# Lecture Notes: Redesigning a Minibinder Interface, One Swap at a Time

The target is a response regulatory domain-containing protein from Pseudomonadota.

Target sequence: MVNETTRSDDDRPVILLVEDEALTIMDLGDVLEDGGYETVQCASAERALGILQTRTDIRGLITDVELSGKVNGFDLANAVSEARPTLPIVIVSGRAAPDPERIPAGARFISRPCTGEDILQQIQSLIPC

Starting binder, 80 residues: SPLPASQRVNRPLLYTLILFAELAENSPQARETLKPIVDRHRLAVRNFLRDYRKDPEKYAEYEISPEVIERLEKALEEVN

Every structure and every outcome below was computed, not measured, so read each effect on binding as a model's forecast.

## Round 1: F20L

The first swap replaced Phe20, on the binder's first helix, with leucine. Predicted affinity decreased sharply, and the starting design remained the current lead. Phe20 had been in contact with the target's Leu49, Ala79 and Ala83, a greasy patch on its helices. With Leu20 the model found no placement it could trust, so no new contacts can be read. Leucine is also hydrophobic, but it is smaller and lacks the aromatic ring, which probably left the patch poorly filled.

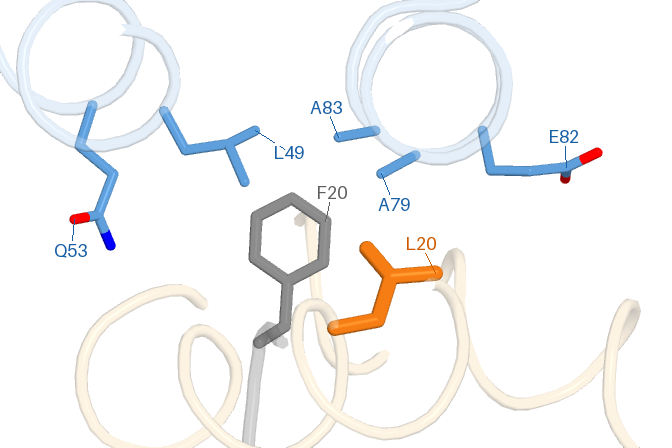
F20L in close-up, with the old side chain in gray, the new one in orange and the target's Leu49, Gln53, Ala79, Glu82 and Ala83 in blue. In every panel, a dashed line is a polar contact in that particular model; the text counts only contacts that most of the models share.

## Round 2: R40L and H41Q

Two neighbors on the binder's second helix changed together: Arg40 to leucine and His41 to glutamine. This pair brought a large decrease in predicted affinity, and the current lead stayed the starting design. Arg40 had formed a salt bridge with the target's Glu82 and a hydrogen bond to that residue's backbone, while His41 had also hydrogen-bonded to Glu82. Neither new residue was placed reliably. Leucine carries no charge to pair with an acid, which likely hurt, but the two swaps came together and their shares cannot be separated here.

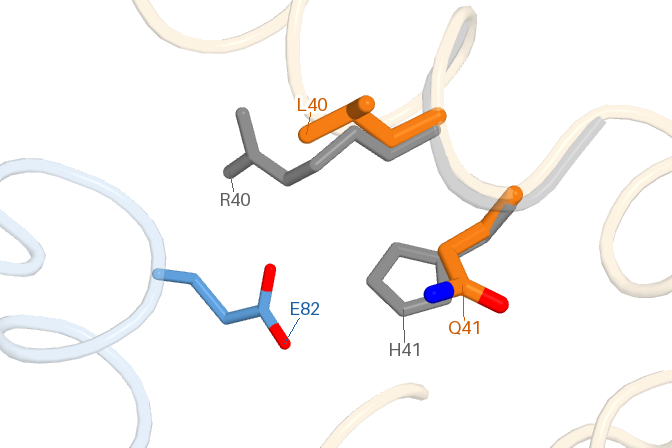
R40L and H41Q laid onto the earlier design's pose, near the target's Glu82.

## Round 3: L19A and Q29R

This round paired Leu19 to alanine, on the binder's first helix, with Gln29 to arginine, at the second helix. Predicted affinity again decreased by a wide margin, so the starting design was kept. Leu19 had rested against the target's Leu49 and Val71, whereas Gln29 had only a marginal contact with the target's Gln53. The modelled complex lost its dependable pose. Alanine is much smaller than leucine and may have left a gap beside Leu49 and Val71, though the data do not say how much of the loss belonged to either swap.

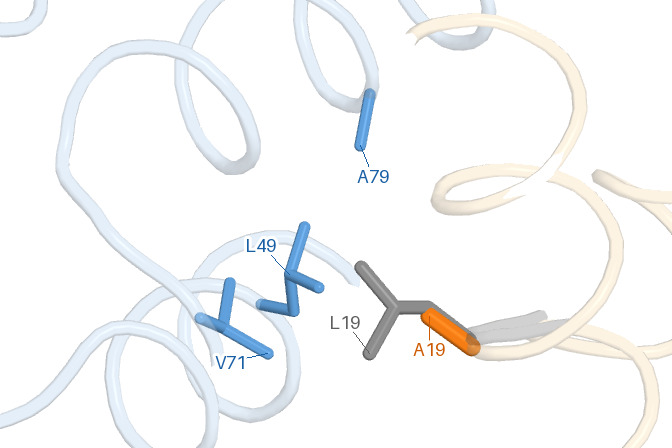
L19A laid onto the earlier design's pose, with the target's Leu49, Val71 and Ala79.

## Round 4: I37H

Ile37, on the binder's second helix, became histidine. The predicted affinity was far lower, and the lead did not change. Ile37 had lain against the target's Glu82, the same acid that Arg40 and His41 engage. His37 had no reliable placement in the model. Histidine is more polar than isoleucine, so a plausible reading is that this spot, though next to an acid, relied on a hydrophobic side chain.

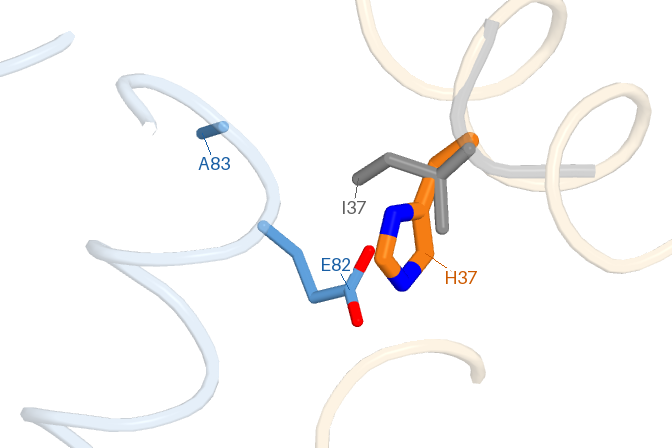
I37H laid onto the earlier design's pose, with the target's Glu82 and Ala83.

## Round 5: Q29N

Gln29 was tested alone this time, as asparagine. Predicted affinity decreased, though less drastically than in the rounds before, and the starting design still led. The original glutamine had made only slight contact with the target's Gln53, and Asn29 could not be placed with confidence. Asparagine has the same amide group on a shorter side chain, so reduced reach is a possible cause. With so faint a contact to begin with, the explanation is tentative.

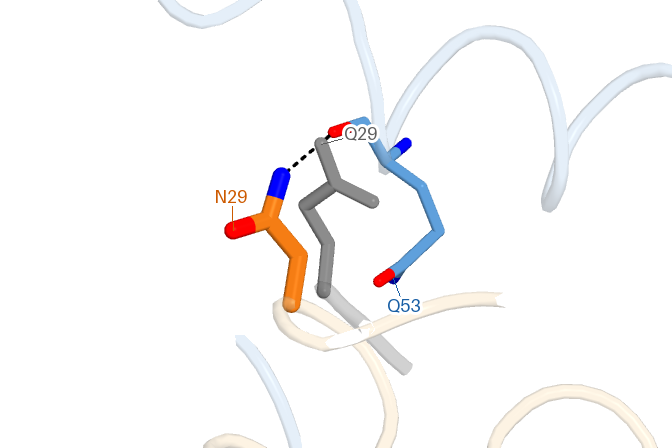
Close-up of Q29N beside the target's Gln53.

## Round 6: R40Y

Here Arg40 alone was swapped, for tyrosine. The result was another steep decrease in predicted affinity, leaving the current lead in place. Arg40's salt bridge and backbone hydrogen bond, both to the target's Glu82, had no dependable replacement, since Tyr40 was not confidently posed. Tyrosine can hydrogen-bond but is normally uncharged, so losing the positive charge opposite Glu82 is the likely problem.

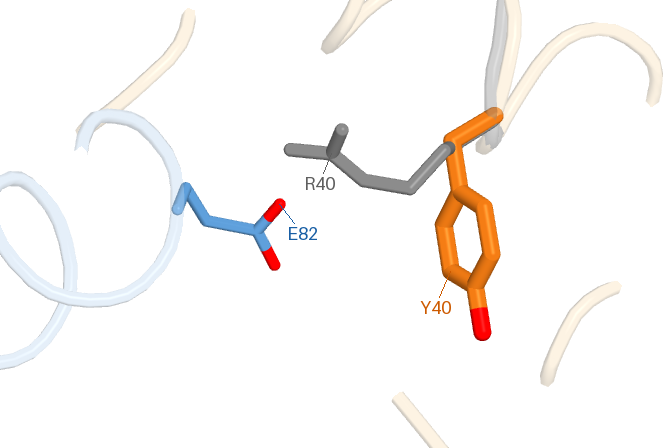
R40Y laid onto the earlier design's pose, near the target's Glu82.

## Round 7: F20W

Position 20 on the first helix came up again, now with phenylalanine going to tryptophan. Predicted affinity increased greatly, and this design became the current lead. Trp20 kept the contacts with the target's Leu49 and Ala83, added one with Gln53, and hydrogen-bonded to the backbone of Ala79. Elsewhere, the binder's Arg11 gained a salt bridge with the target's Asp75, Tyr15 touched Val71, and Leu23 reached Gly50. Tryptophan is larger than phenylalanine and can hydrogen-bond through its ring, which probably suits a greasy patch with polar groups at hand.

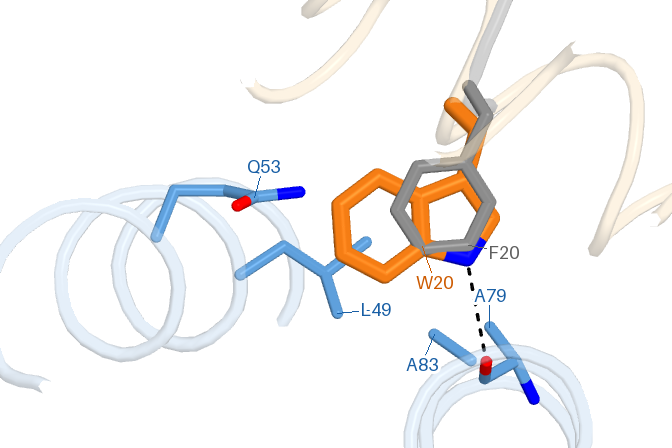
F20W in close-up, with the target's Leu49, Gln53, Ala79 and Ala83.

## Round 8: E22I

With Trp20 in place, Glu22 on the binder's first helix was changed to isoleucine. Predicted affinity decreased, so the Trp20 design held its position. Glu22 had formed a salt bridge with Lys70, in a target loop; Ile22 made no lasting contact with the target. The binder's Tyr15 also lost Val71, and Leu23 lost Gly50. Isoleucine cannot pair with a lysine's charge, and that is the simplest inference for the decline.

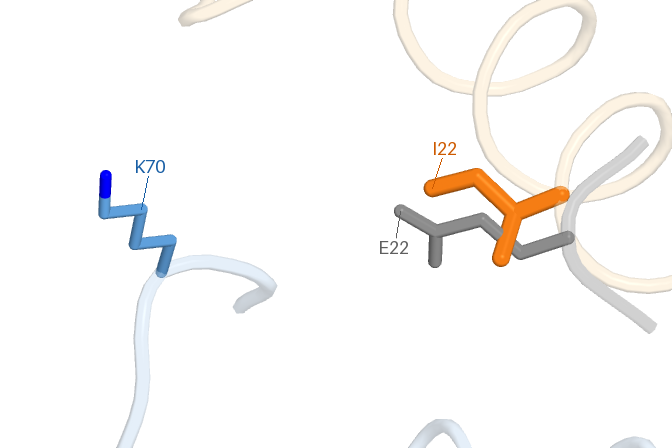
Close-up of E22I near the target's Lys70.

## Round 9: R40K

Arg40 was swapped for lysine, which preserves the positive charge. Predicted affinity still decreased, and arginine was retained in the current lead. Lys40 kept the salt bridge with the target's Glu82 but not the hydrogen bond to that residue's backbone. Charge alone, it seems, was not enough: arginine's larger, multiply hydrogen-bonding group could serve both contacts at once.

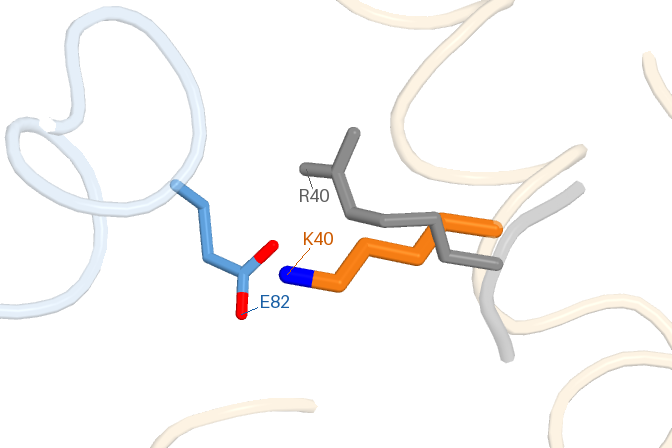
Close-up of R40K beside the target's Glu82.

## Round 10: T33W

Thr33, on the binder's second helix, became tryptophan. Predicted affinity decreased markedly, and the Trp20 design stayed in the lead. Thr33 had hydrogen-bonded to the target's Gln53 and touched Ala83. Trp33 covered more ground, meeting Leu52, Gln53, Ala83 and Arg84, while the binder's Ser27 gained a hydrogen bond to Gln53 and Ile37 reached Ala83. Against that, Trp20 lost its contact with Gln53 and Leu23 lost Gly50. The bulk of a second tryptophan may have disturbed the first, but a longer contact list plainly did not mean a better forecast.

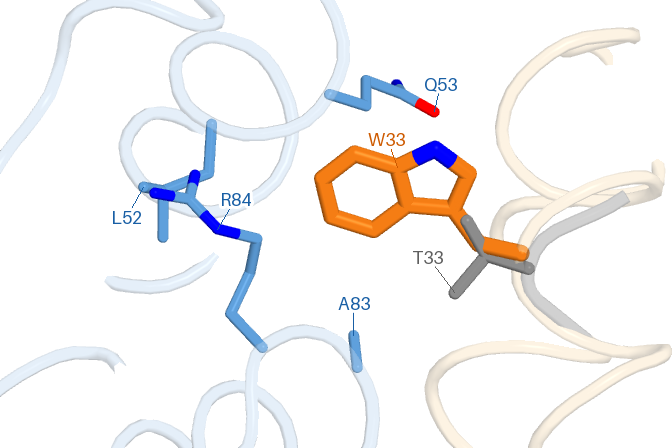
T33W in close-up, with the target's Leu52, Gln53, Ala83 and Arg84.

## Round 11: T33Y

The same threonine was next replaced with tyrosine. This time predicted affinity increased, and the Tyr33 design became the current lead. Tyr33 lay against the target's Gln53 and Ala83 and formed a hydrogen bond to Arg84, in a loop. As in the previous round, Ser27 gained a hydrogen bond to Gln53 and Ile37 reached Ala83, but here Trp20 kept its contacts. Tyrosine is smaller than tryptophan and carries a hydroxyl, a combination that may fit this partly polar edge.

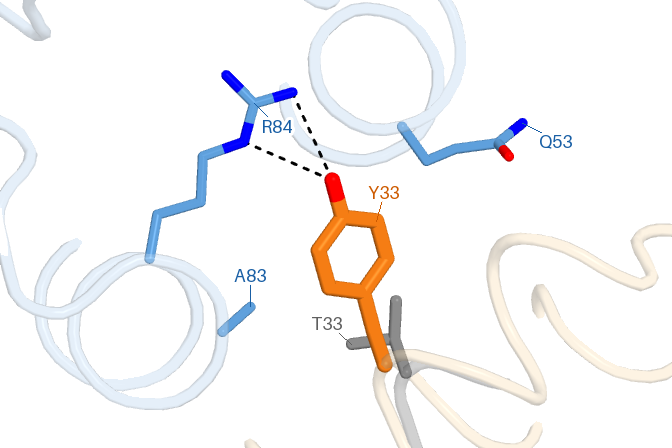
T33Y in close-up, with the target's Gln53, Ala83 and Arg84.

## Round 12: W20F

Trp20 was returned to phenylalanine, now alongside Tyr33. Predicted affinity fell a long way, so tryptophan stayed. Trp20 had been touching the target's Leu49, Gln53 and Ala83 and hydrogen-bonding to the backbone of Ala79; Phe20 was left without a trustworthy pose. Phenylalanine is aromatic but smaller, and its ring has no conventional hydrogen-bonding group, which is consistent with the loss.

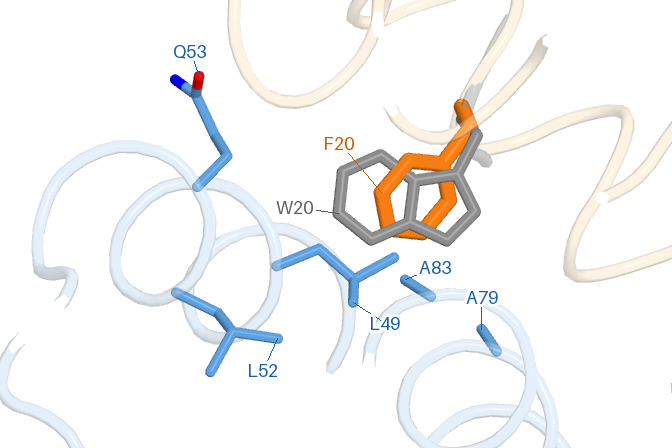
W20F laid onto the earlier design's pose, with the target's Leu49, Leu52, Gln53, Ala79 and Ala83.

## Round 13: L19R

Leu19 on the first helix was exchanged for arginine. A severe decrease in predicted affinity followed, and the Tyr33 design remained the one to beat. Arg19 still touched the target's Leu49 but lost Val71. The binder's Gln29 picked up Thr56, while Leu23 lost Gly50 and Ile37 lost Ala83. Placing a charged side chain against two hydrophobic residues was probably costly.

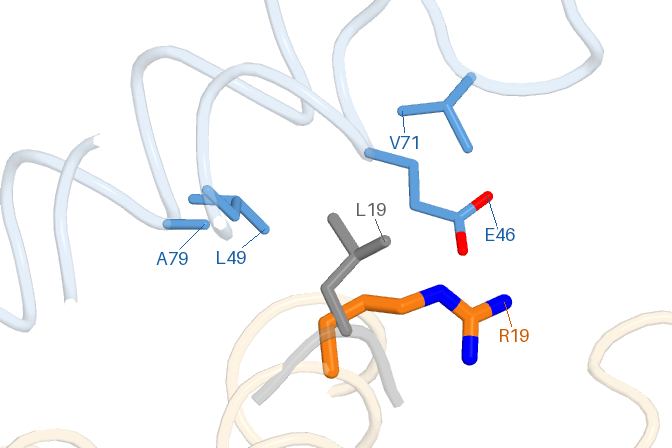
L19R in close-up, with the target's Glu46, Leu49, Val71 and Ala79.

## Round 14: Y15M and N80Q

Two swaps were made together: Tyr15 to methionine on the first helix, and Asn80 to glutamine at the binder's far end. Predicted affinity increased, and the pair entered the current lead. Tyr15 had touched the target's Val71 and Asp75; Met15 kept only Asp75. Residue 80 had no steady target contact before or after. Trp20 regained Ala79 as a packing partner, while Leu23 lost Gly50. These mixed changes do not clearly explain the gain, and it cannot be assigned to either swap.

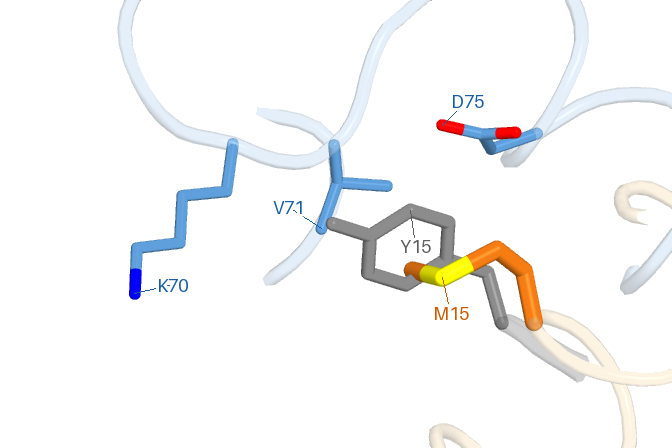
Close-up of Y15M, with the target's Lys70, Val71 and Asp75.

## Round 15: S27R

Ser27, in a binder loop, became arginine. Predicted affinity decreased, and the design with Met15 and Gln80 kept the lead. Ser27 had hydrogen-bonded to the target's Gln53; Arg27 instead lay against Gly50 and Gln53. Leu19 gained Asp75 and Leu23 gained Gly50, but Trp20 lost Ala79. A small polar residue seems to have suited this spot better than a long charged one.

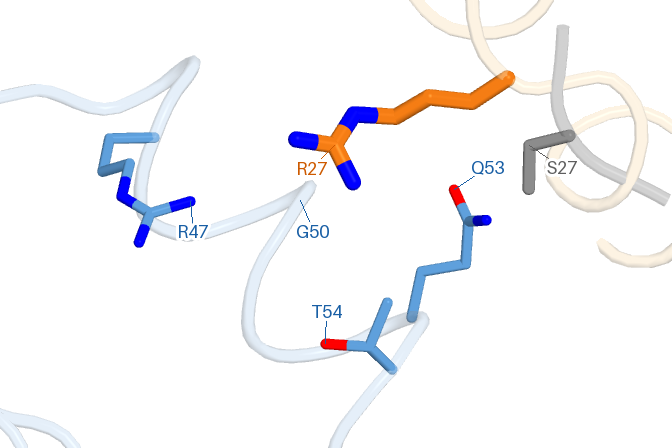
S27R in close-up, with the target's Arg47, Gly50, Gln53 and Thr54.

## Round 16: R40N

Arg40 was changed once more, to asparagine. Predicted affinity decreased, and the lead was unchanged. Both of arginine's links to the target's Glu82, the salt bridge and the backbone hydrogen bond, disappeared, and Asn40 made no steady contact of its own. Asparagine is short and uncharged, a likely reason on both counts.

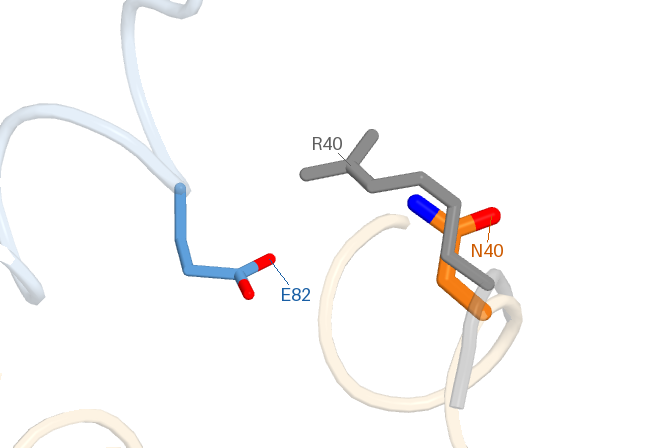
Close-up of R40N near the target's Glu82.

## Round 17: L19M

Leu19 was swapped for methionine. Predicted affinity stayed about the same, so the current lead kept its leucine. Met19 held the target's Leu49 and Val71 and added Asp75, Leu76 and Ala79. Leu23 gained Gly50, while Trp20 lost Ala79. Methionine is hydrophobic and similar in size to leucine, which may be why it was tolerated; the extra contacts brought no evident benefit.

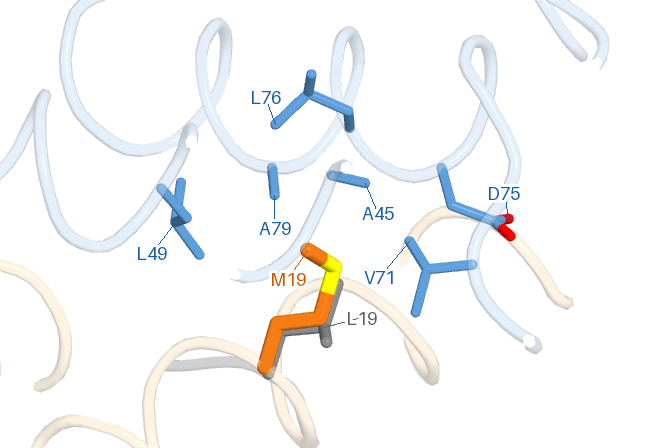
L19M in close-up, with the target's Ala45, Leu49, Val71, Asp75, Leu76 and Ala79.

## The Final Design

The best design overall was the one from Round 14, carrying F20W, T33Y, Y15M and N80Q. Its predicted affinity was far higher than that of the starting binder.

Final binder: SPLPASQRVNRPLLMTLILWAELAENSPQAREYLKPIVDRHRLAVRNFLRDYRKDPEKYAEYEISPEVIERLEKALEEVQ

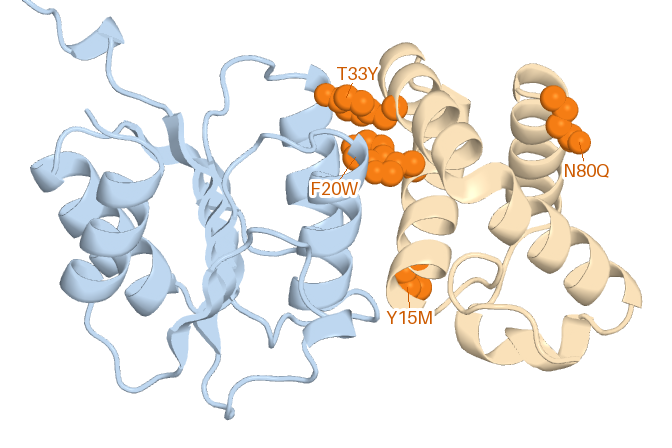
The whole final complex, with the target in pale blue, the binder in pale orange and the side chains that differ from the start as orange spheres.

## What This Target Wants from a Binder

The predictions favored a large aromatic anchor at binder position 20, set among the target's Leu49, Leu52, Gln53, Ala79 and Ala83. Tryptophan did best there, and both leucine and phenylalanine fell well short. Beside it, position 19 called for a mid-sized hydrophobic residue against Leu49 and Val71: leucine and methionine were about equal, arginine was poor, and alanine was tested only alongside another swap.

Position 40 favored arginine, facing the target's Glu82. Lysine, asparagine and tyrosine all lost ground, which argues for keeping both the charge and the backbone hydrogen bond. Nearby, position 37 preferred isoleucine to histidine. His41 also contacts Glu82, but it was never tested alone. Glu22 was worth keeping opposite Lys70.

Around Gln53, the predictions favored tyrosine at position 33 and a small polar serine at 27, with glutamine better than asparagine at 29. Met15 belongs to a successful pair, so its own value remains open.

The swaps to avoid are those that shrink the anchor, put charge against the Leu49 and Val71 patch, remove a charge facing Glu82 or Lys70, or add bulk only to collect contacts. Whether any of these designs binds in reality is still unknown.